# Fitting a minibinder to a DUF86 domain-containing protein

How does a binder cover greasy side chains that lie among charges? This site on a DUF86 domain-containing protein from Eubacteriales mixes phenylalanine and leucine with lysine, arginine and glutamate. Burying the first group usually pays, while burying the second without partners is costly.

Target: MPRIEDSERDINIISHILDYCRDIETTHAEFSRSKEKFFLTRTYQNAVGMCVLQIGELVKHLSPAFTKAHPSIDWRSAARARDIYAHHYGRMDFEIAWETATTVIDELTAFCEEYLS

Starting 93-residue minibinder: SLYEKAIEVLLKEAKSPGDEEAAVKAGTEYLKEVIEKEKFTTKDEVLNAAGKLAQALKEEVDSPEDEARISELMLKVYDRAKKYLEKKNAKNQ

Modelled complex:
């Protein structure tokens, strides 16, 4: 059985993940959820990227019991989202970054909202 | 090269507005060359190339205002290059 401390920690982590997901939604609204603007506007990319990096760090701290219990989310890929948005490697894969910022985040948002409801 | 000219003219226009049409045209001519050389068939391929050009330009400026102007210029460059691709695709059908 998972420890009570792990369950409280996981709930807290999911709550913070949802906060960053909602920050991404706010950023999309500011830029009209435009794929063209995302590819061509560094402030859009950076605002989303900061949230995705924070989500990836939070996911790494979820208990193994939690991630095993919820396989509908690809937690391993979510934890590795940093590589998609890494400017210091000199290249961003814009198609994958956009997919992460839209489809993946929408699925994660829905999961977090349901879990916390 | 068309790349070097596009960088030079777009960067100059972003830093000191003077001839937006010439800058957008320079960027567009570069993207047309890329479309032909790489045999792009989709608008997403063109958008990716436009994004890489925009990223290179933004590495050369320090101010948010100049970055915003680069974004505005590059949206126009992308629109023209996309229209060029669409006309090319219609002829190849």
């Amino acid at each position: 059985m998972p420890r009570i401390e792990d369950s409280e920690r996981d709930i807290n982590i999911i709550s913070h993940i949802l906060d960053y997901c909602r920050d991404i939604e706010t950023t999309h609204a500011e830029f009209s959820r435009s794929k063209e603007k995302f590819f061509l506007t560094r402030t859009y990319q950076n605002a989303v990227g900061m949230c995705v990096l924070q989500i990836g760090e939070l996911v790494k701290h979820l208990s193994p019991a939690f991630t095993k219990a919820h396989p509908s989310i690809d937690w391993r890929s979510a934890a590795r989202a940093r590589d998609i948005y890494a400017h210091h490697y000199g290249r961003m894969d814009f198609e994958i970054a956009w997919e992460t910022a839209t489809t993946v985040i929408d699925e994660l948002t829905a999961f977090c909202e349901e879990y916390l409801s | 090269s068309l790349y070097e000219k596009a960088i030079e003219v777009l960067l100059k226009e972003a830093k000191s507005p003077g001839d937006e049409e010439a800058a957008v045209k320079a960027g567009t001519e570069y993207l047309k060359e890329v479309i032909e050389k790489e045999k792009f068939t989709t608008k997403d391929e063109v958008l990716n190339a436009a994004g890489k050009l925009a990223q290179a330009l933004k590495e050369e400026v320090d101010s948010p205002e100049d970055e915003a102007r680069i974004s505005e210029l590059m949206l126009k460059v992308y629109d023209r290059a996309k229209k060029y691709l669409e006309k090319k695709n219609a002829k190849n059908q």

All structures and binding effects here are inferred by computation, not observed. Each step mutates the binder and is compared with the parent sequence, the best design so far.

## Helix 3 at the hydrophobic patch

Step 1. What does mutating leucine 47 to tyrosine, in helix 3, do?

Prediction: computed binding goes down sharply. Leu47 rests against target Lys35, Glu36, Phe39 and Leu40, whereas the mutant cannot be placed reliably. The ring may be too bulky here.

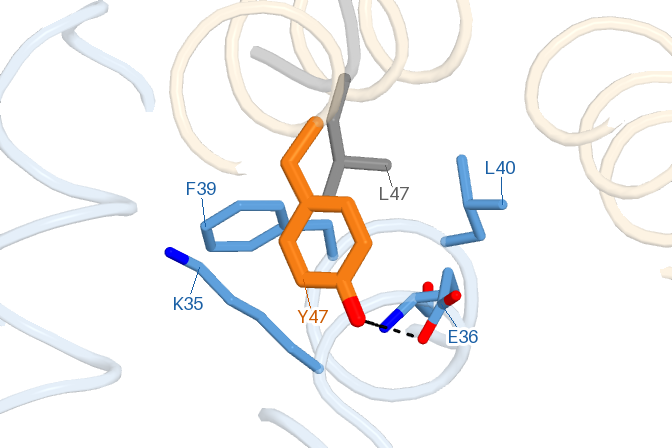
Leucine 47 to tyrosine beside target Lys35, Glu36, Phe39 and Leu40, with the old side chain gray, the new orange and the target blue. Here and below, any dashes link polar atoms that lie close in one sampled model; the text goes by what most predictions agree on, which may be fewer bonds.

Step 2. What about aspartate 44 to asparagine, leucine 47 to threonine and glycine 51 to phenylalanine?

Prediction: the trio ranks far worse, with no dependable pose. It removes the charge pairing Asp44 with target Lys35, shortens Leu47 and adds a ring where Gly51 skims target Phe39, Leu40 and Phe94. Any could be responsible.

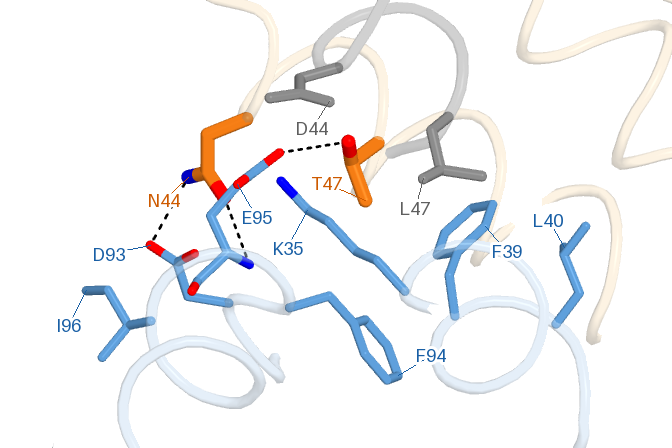
Leucine 47 to threonine and aspartate 44 to asparagine, near target Lys35, Phe39 and Glu95.

Step 3. How does leucine 47 to glycine fare?

Prediction: it diminishes binding and leaves the placement uncertain. Glycine has no side chain to cover target Phe39 and Leu40, and may also loosen the helix.

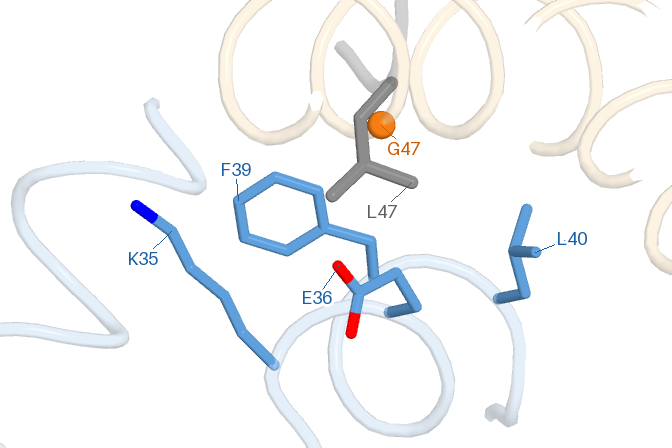
Leucine 47 to glycine, beside target Phe39 and Leu40.

## Helix 2 and the polar margins

Step 4. Does alanine 22 to glutamate, in helix 2, matter?

Prediction: it is harmless, but is not kept. Neither residue holds a lasting contact with the target.

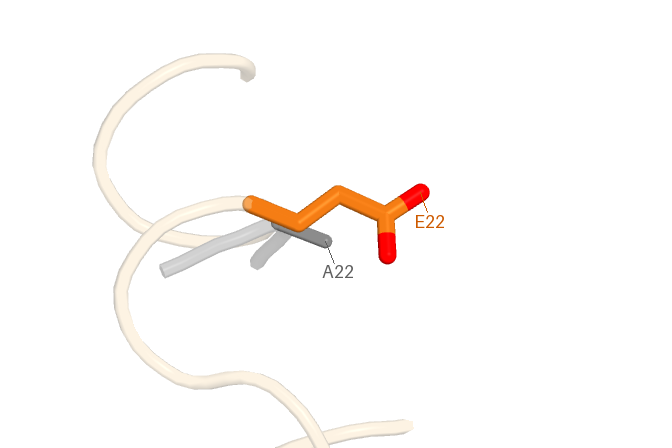
Alanine 22 to glutamate, with no target residue near enough to draw.

Step 5. What follows from aspartate 44 to asparagine, asparagine 48 to tryptophan and alanine 54 to phenylalanine?

Prediction: the combination ranks worse and has no trustworthy pose. Binder Asn48 only grazes target Phe39 and Phe94, as Ala54 does target Leu40. Light contact need not mean room for rings, though losing Asp44's charge could also explain the result.

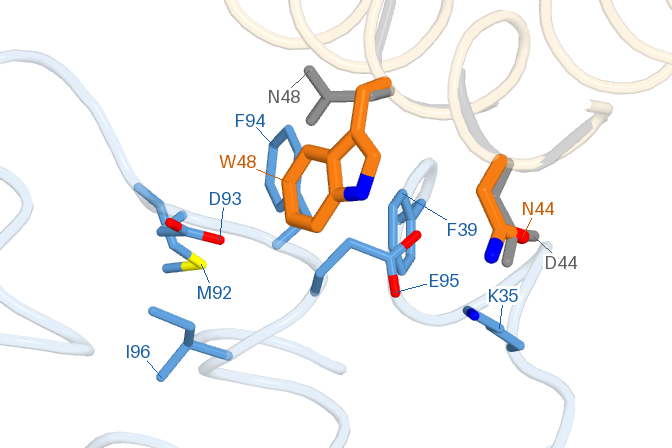
Asparagine 48 to tryptophan and aspartate 44 to asparagine, overlaid on the earlier pose near target Lys35, Phe39 and Phe94.

Step 6. And aspartate 44 to glutamine, leucine 47 to alanine and glutamate 67 to aspartate?

Prediction: together they are very damaging, and no clear arrangement emerges. Asp44 loses its charge, Leu47 much of its greasy surface, and helix 4's Glu67 some reach toward its salt-bridge partner, target Arg42. Their effects cannot be separated.

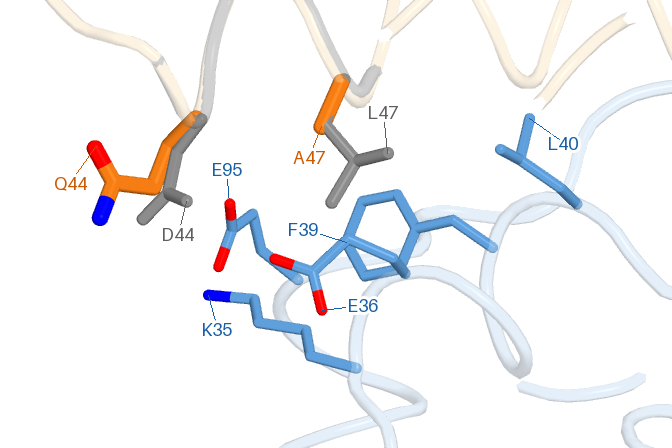
Leucine 47 to alanine and aspartate 44 to glutamine, overlaid on the earlier pose near target Lys35, Phe39 and Leu40.

Step 7. What happens with glutamate 67 to glutamine alone?

Prediction: it is tolerated without gain, so the parent sequence stays. The salt bridge with target Arg42 fades to a faint touch. That pairing seems to contribute little, perhaps because water competes for both charges.

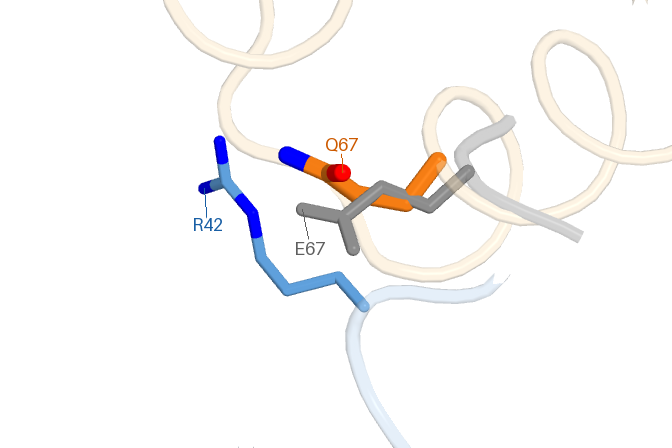
Glutamate 67 to glutamine, beside target Arg42.

Step 8. How do asparagine 48 to methionine, glycine 51 to leucine and lysine 52 to isoleucine perform?

Prediction: computed binding goes down. Replacing Lys52 removes a positive charge near target Arg91, and greasy groups might suit target Phe39 and Phe94, yet the pose becomes unreliable. Crowding is one possible reason.

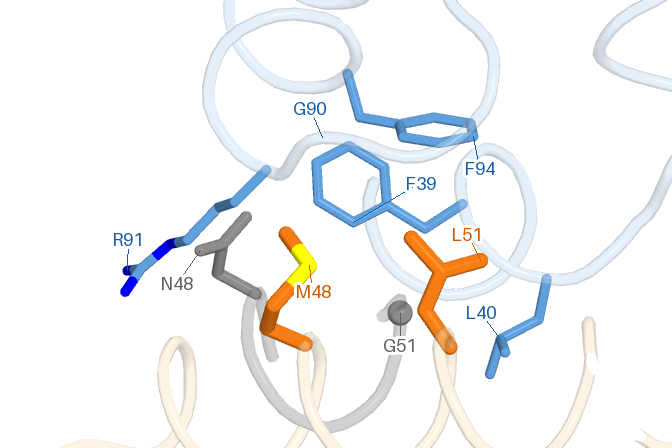
Glycine 51 to leucine and asparagine 48 to methionine, near target Phe39, Leu40 and Phe94.

Step 9. What about asparagine 48 to arginine?

Prediction: it is harmful, and the complex is poorly defined. A long, charged side chain may fit badly where Asn48 brushes target Phe39 and Phe94.

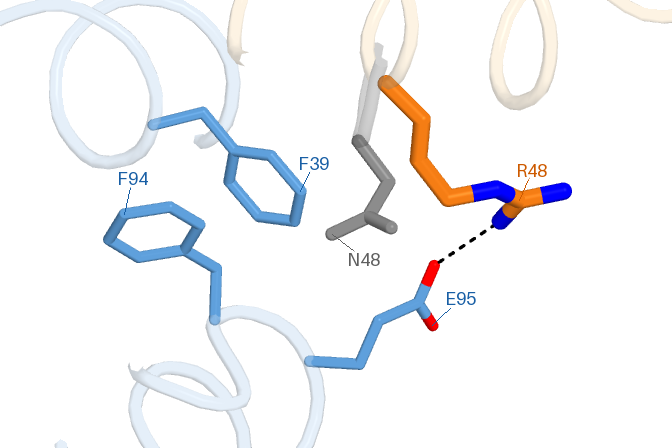
Asparagine 48 to arginine, near target Phe39, Phe94 and Glu95.

Step 10. Where do alanine 50 to arginine, glutamate 59 to serine and glutamate 67 to phenylalanine lead?

Prediction: the design ranks much worse, without a credible pose. Ala50, lightly touching target Leu40, becomes large and charged, while both mutated glutamates lie by target Arg42. Step 7 suggests that losing Glu67's charge is not the whole explanation.

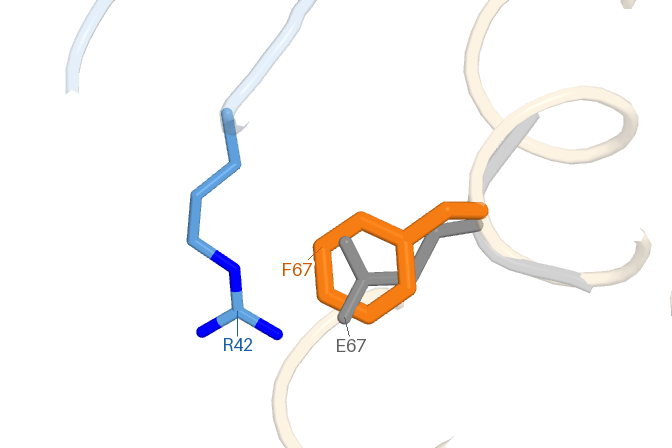
Glutamate 67 to phenylalanine, overlaid on the earlier pose beside target Arg42.

## Helix 3 from Phe39 to Arg42 of the target

Step 11. What does glycine 51 to alanine do?

Prediction: it boosts binding, and this design becomes the parent sequence. Where glycine scarcely reaches the target, alanine packs against its Phe39 and Phe94. The methyl group plausibly fills a small gap, and alanine also favors a helix.

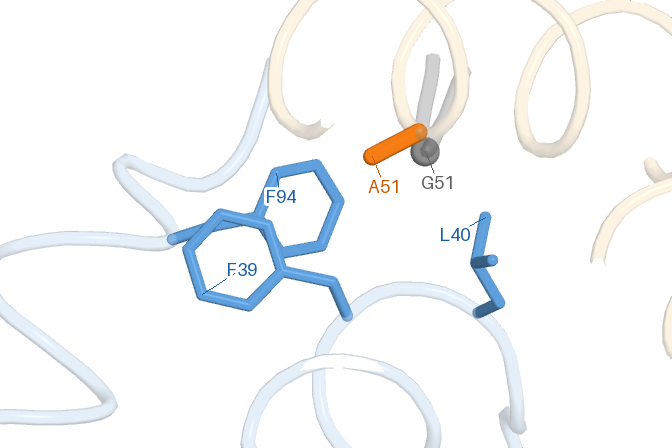
Glycine 51 to alanine, beside target Phe39, Leu40 and Phe94.

Step 12. What comes of asparagine 48 to threonine, lysine 58 to asparagine and aspartate 62 to serine?

Prediction: computed binding goes up greatly, and all three mutations join Ala51 in the parent sequence. Lys58's hydrogen bond to the backbone of target Leu40 gives way to Asn58 lying against target Arg42. Thr48 skims target Phe39 and Glu95, while loop position 62 still makes no stable contact.

Elsewhere, binder Ser71 moves its hydrogen bond from the Leu40 backbone to target Thr41, and binder Glu67 loses its salt bridge. Removing a positive charge beside Arg42 may help, but no mutation can be credited individually.

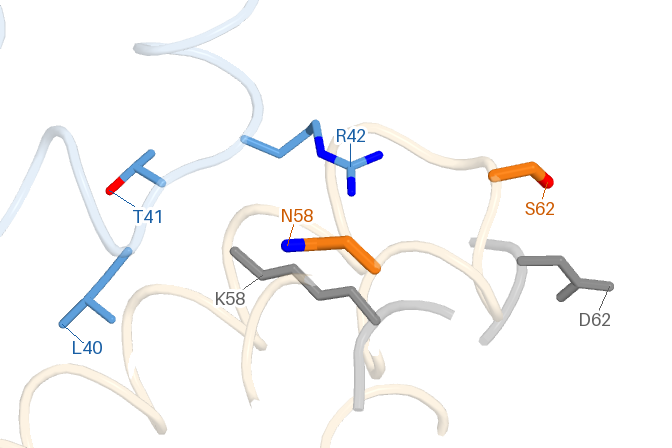
Lysine 58 to asparagine and aspartate 62 to serine, with target Leu40, Thr41 and Arg42.

Step 13. How does leucine 47 to tyrosine fare in this background?

Prediction: it is strongly damaging. Tyr47 keeps target Lys35, Glu36 and Phe39 but loses Leu40. Binder Asp44 loses its salt bridge, and Ser71 returns from target Thr41 to the Leu40 backbone. A new bridge from binder Lys43 to target Glu36 does not compensate. The ring seems to displace the surrounding interface.

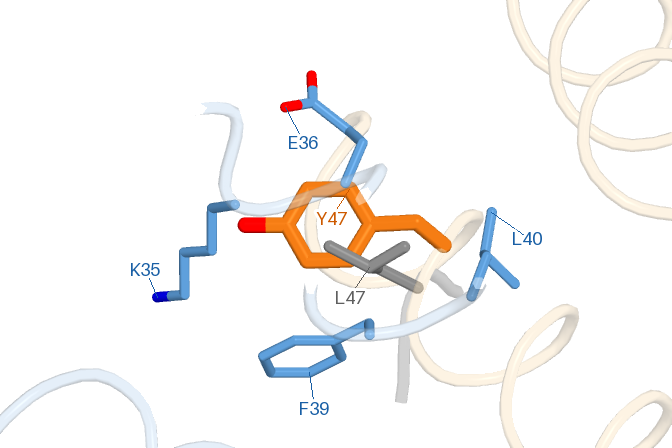
Leucine 47 to tyrosine, with target Lys35, Glu36, Phe39 and Leu40.

Step 14. What about leucine 47 to phenylalanine, alanine 51 to isoleucine and asparagine 58 to glutamate?

Prediction: binding is greatly diminished, and the placement is doubtful. Glutamate could complement target Arg42, but both residues packed against target Phe39 grow, possibly overfilling that space.

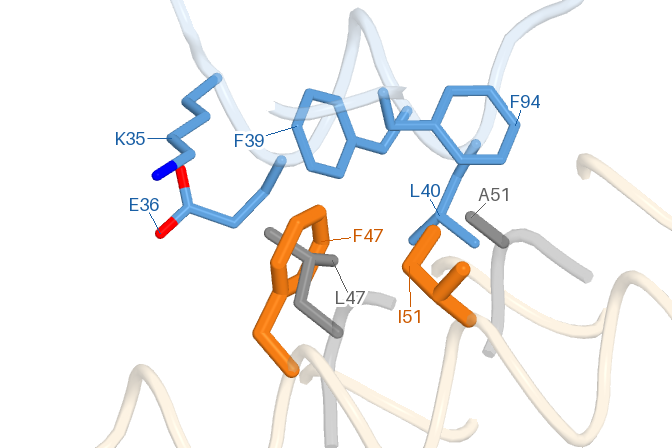
Leucine 47 to phenylalanine and alanine 51 to isoleucine, near target Phe39, Leu40 and Phe94.

Step 15. And threonine 48 to isoleucine, lysine 52 to glutamate and alanine 54 to leucine?

Prediction: this set ranks far worse. Ile48 leans on target Glu95, Glu52 loses lysine's slight touch on target Phe94, and Leu54, like alanine, meets target Leu40. Binder Glu67 regains its salt bridge, but Asn58 leaves target Arg42 and Ser71 swaps target Thr41 for the Leu40 backbone. Added bulk may be shifting the binder.

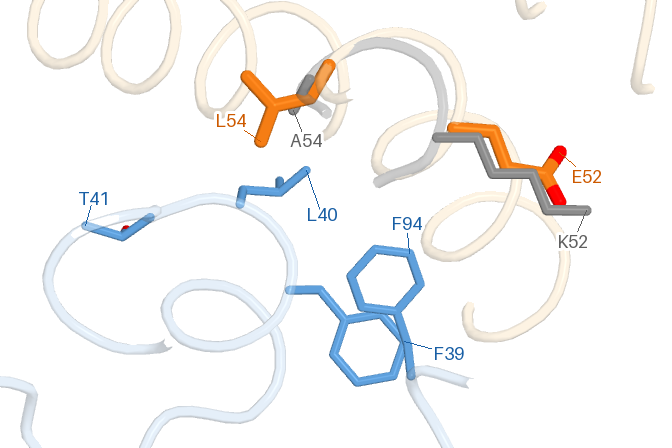
Alanine 54 to leucine and lysine 52 to glutamate, near target Phe39, Leu40 and Phe94.

## Helix 4 beside the target's Glu36 and Lys37

Step 16. What does leucine 75 to histidine do?

Prediction: computed binding holds about level, and leucine stays. Leu75 touches target Glu36, Lys37 and Leu40. Histidine keeps the latter two, while binder Asp79 approaches the like-charged Glu36. The position appears to accept a polar ring.

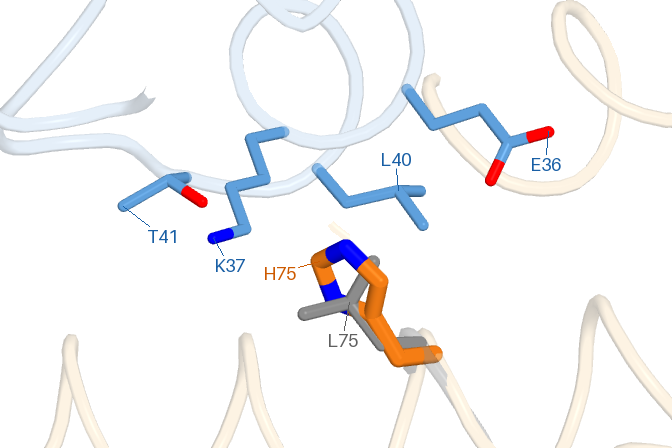
Leucine 75 to histidine, with target Glu36, Lys37 and Leu40.

Step 17. And leucine 75 to phenylalanine?

Prediction: it is tolerated, but is not adopted. Phe75 keeps leucine's partners, and hydrogen bonds appear from binder Tyr78 to target Glu36 and from binder Ser71 to the target's Leu40 backbone. These contacts do not explain why the ranking barely moves.

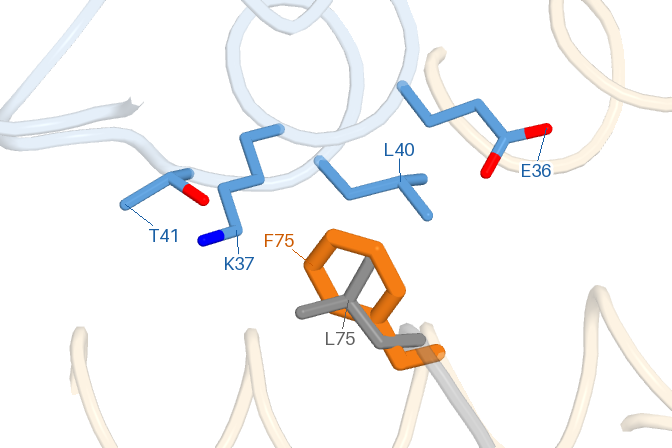
Leucine 75 to phenylalanine, with target Glu36, Lys37 and Leu40.

## The whole interface

The best design comes from step 12 and carries Thr48, Ala51, Asn58 and Ser62. It ranks far better than the start, and its modelled interface is confident.

Final sequence: SLYEKAIEVLLKEAKSPGDEEAAVKAGTEYLKEVIEKEKFTTKDEVLTAAAKLAQALNEEVSSPEDEARISELMLKVYDRAKKYLEKKNAKNQ

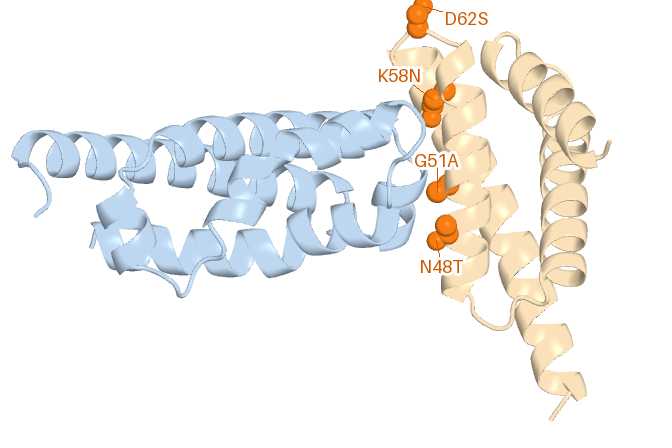
The final complex, with the target pale blue, the binder pale orange and side chains that differ from the start as orange spheres.

What does this target want? The predictions favor closely fitted, modest hydrophobic side chains: binder Leu47 on target Phe39 and Leu40, Ala51 on target Phe39 and Phe94, and Ala54 on target Leu40. Binder Met74 and Leu75 also cover Leu40, with position 75 accepting rings.

Around this core, the favored design is polar. Binder Asp44 pairs with target Lys35, although it is never tested alone. Binder Ser71 hydrogen-bonds to target Thr41, and neutral Asn58 packs against target Arg42, which forms a salt bridge with binder Glu59.

The predictions disfavor tyrosine or glycine at binder position 47 and arginine at 48. They also caution against bulk at 50, 51 and 54, though only through combined mutations. Throughout, they appear to reward fit over extra hydrophobic surface or extra salt bridges.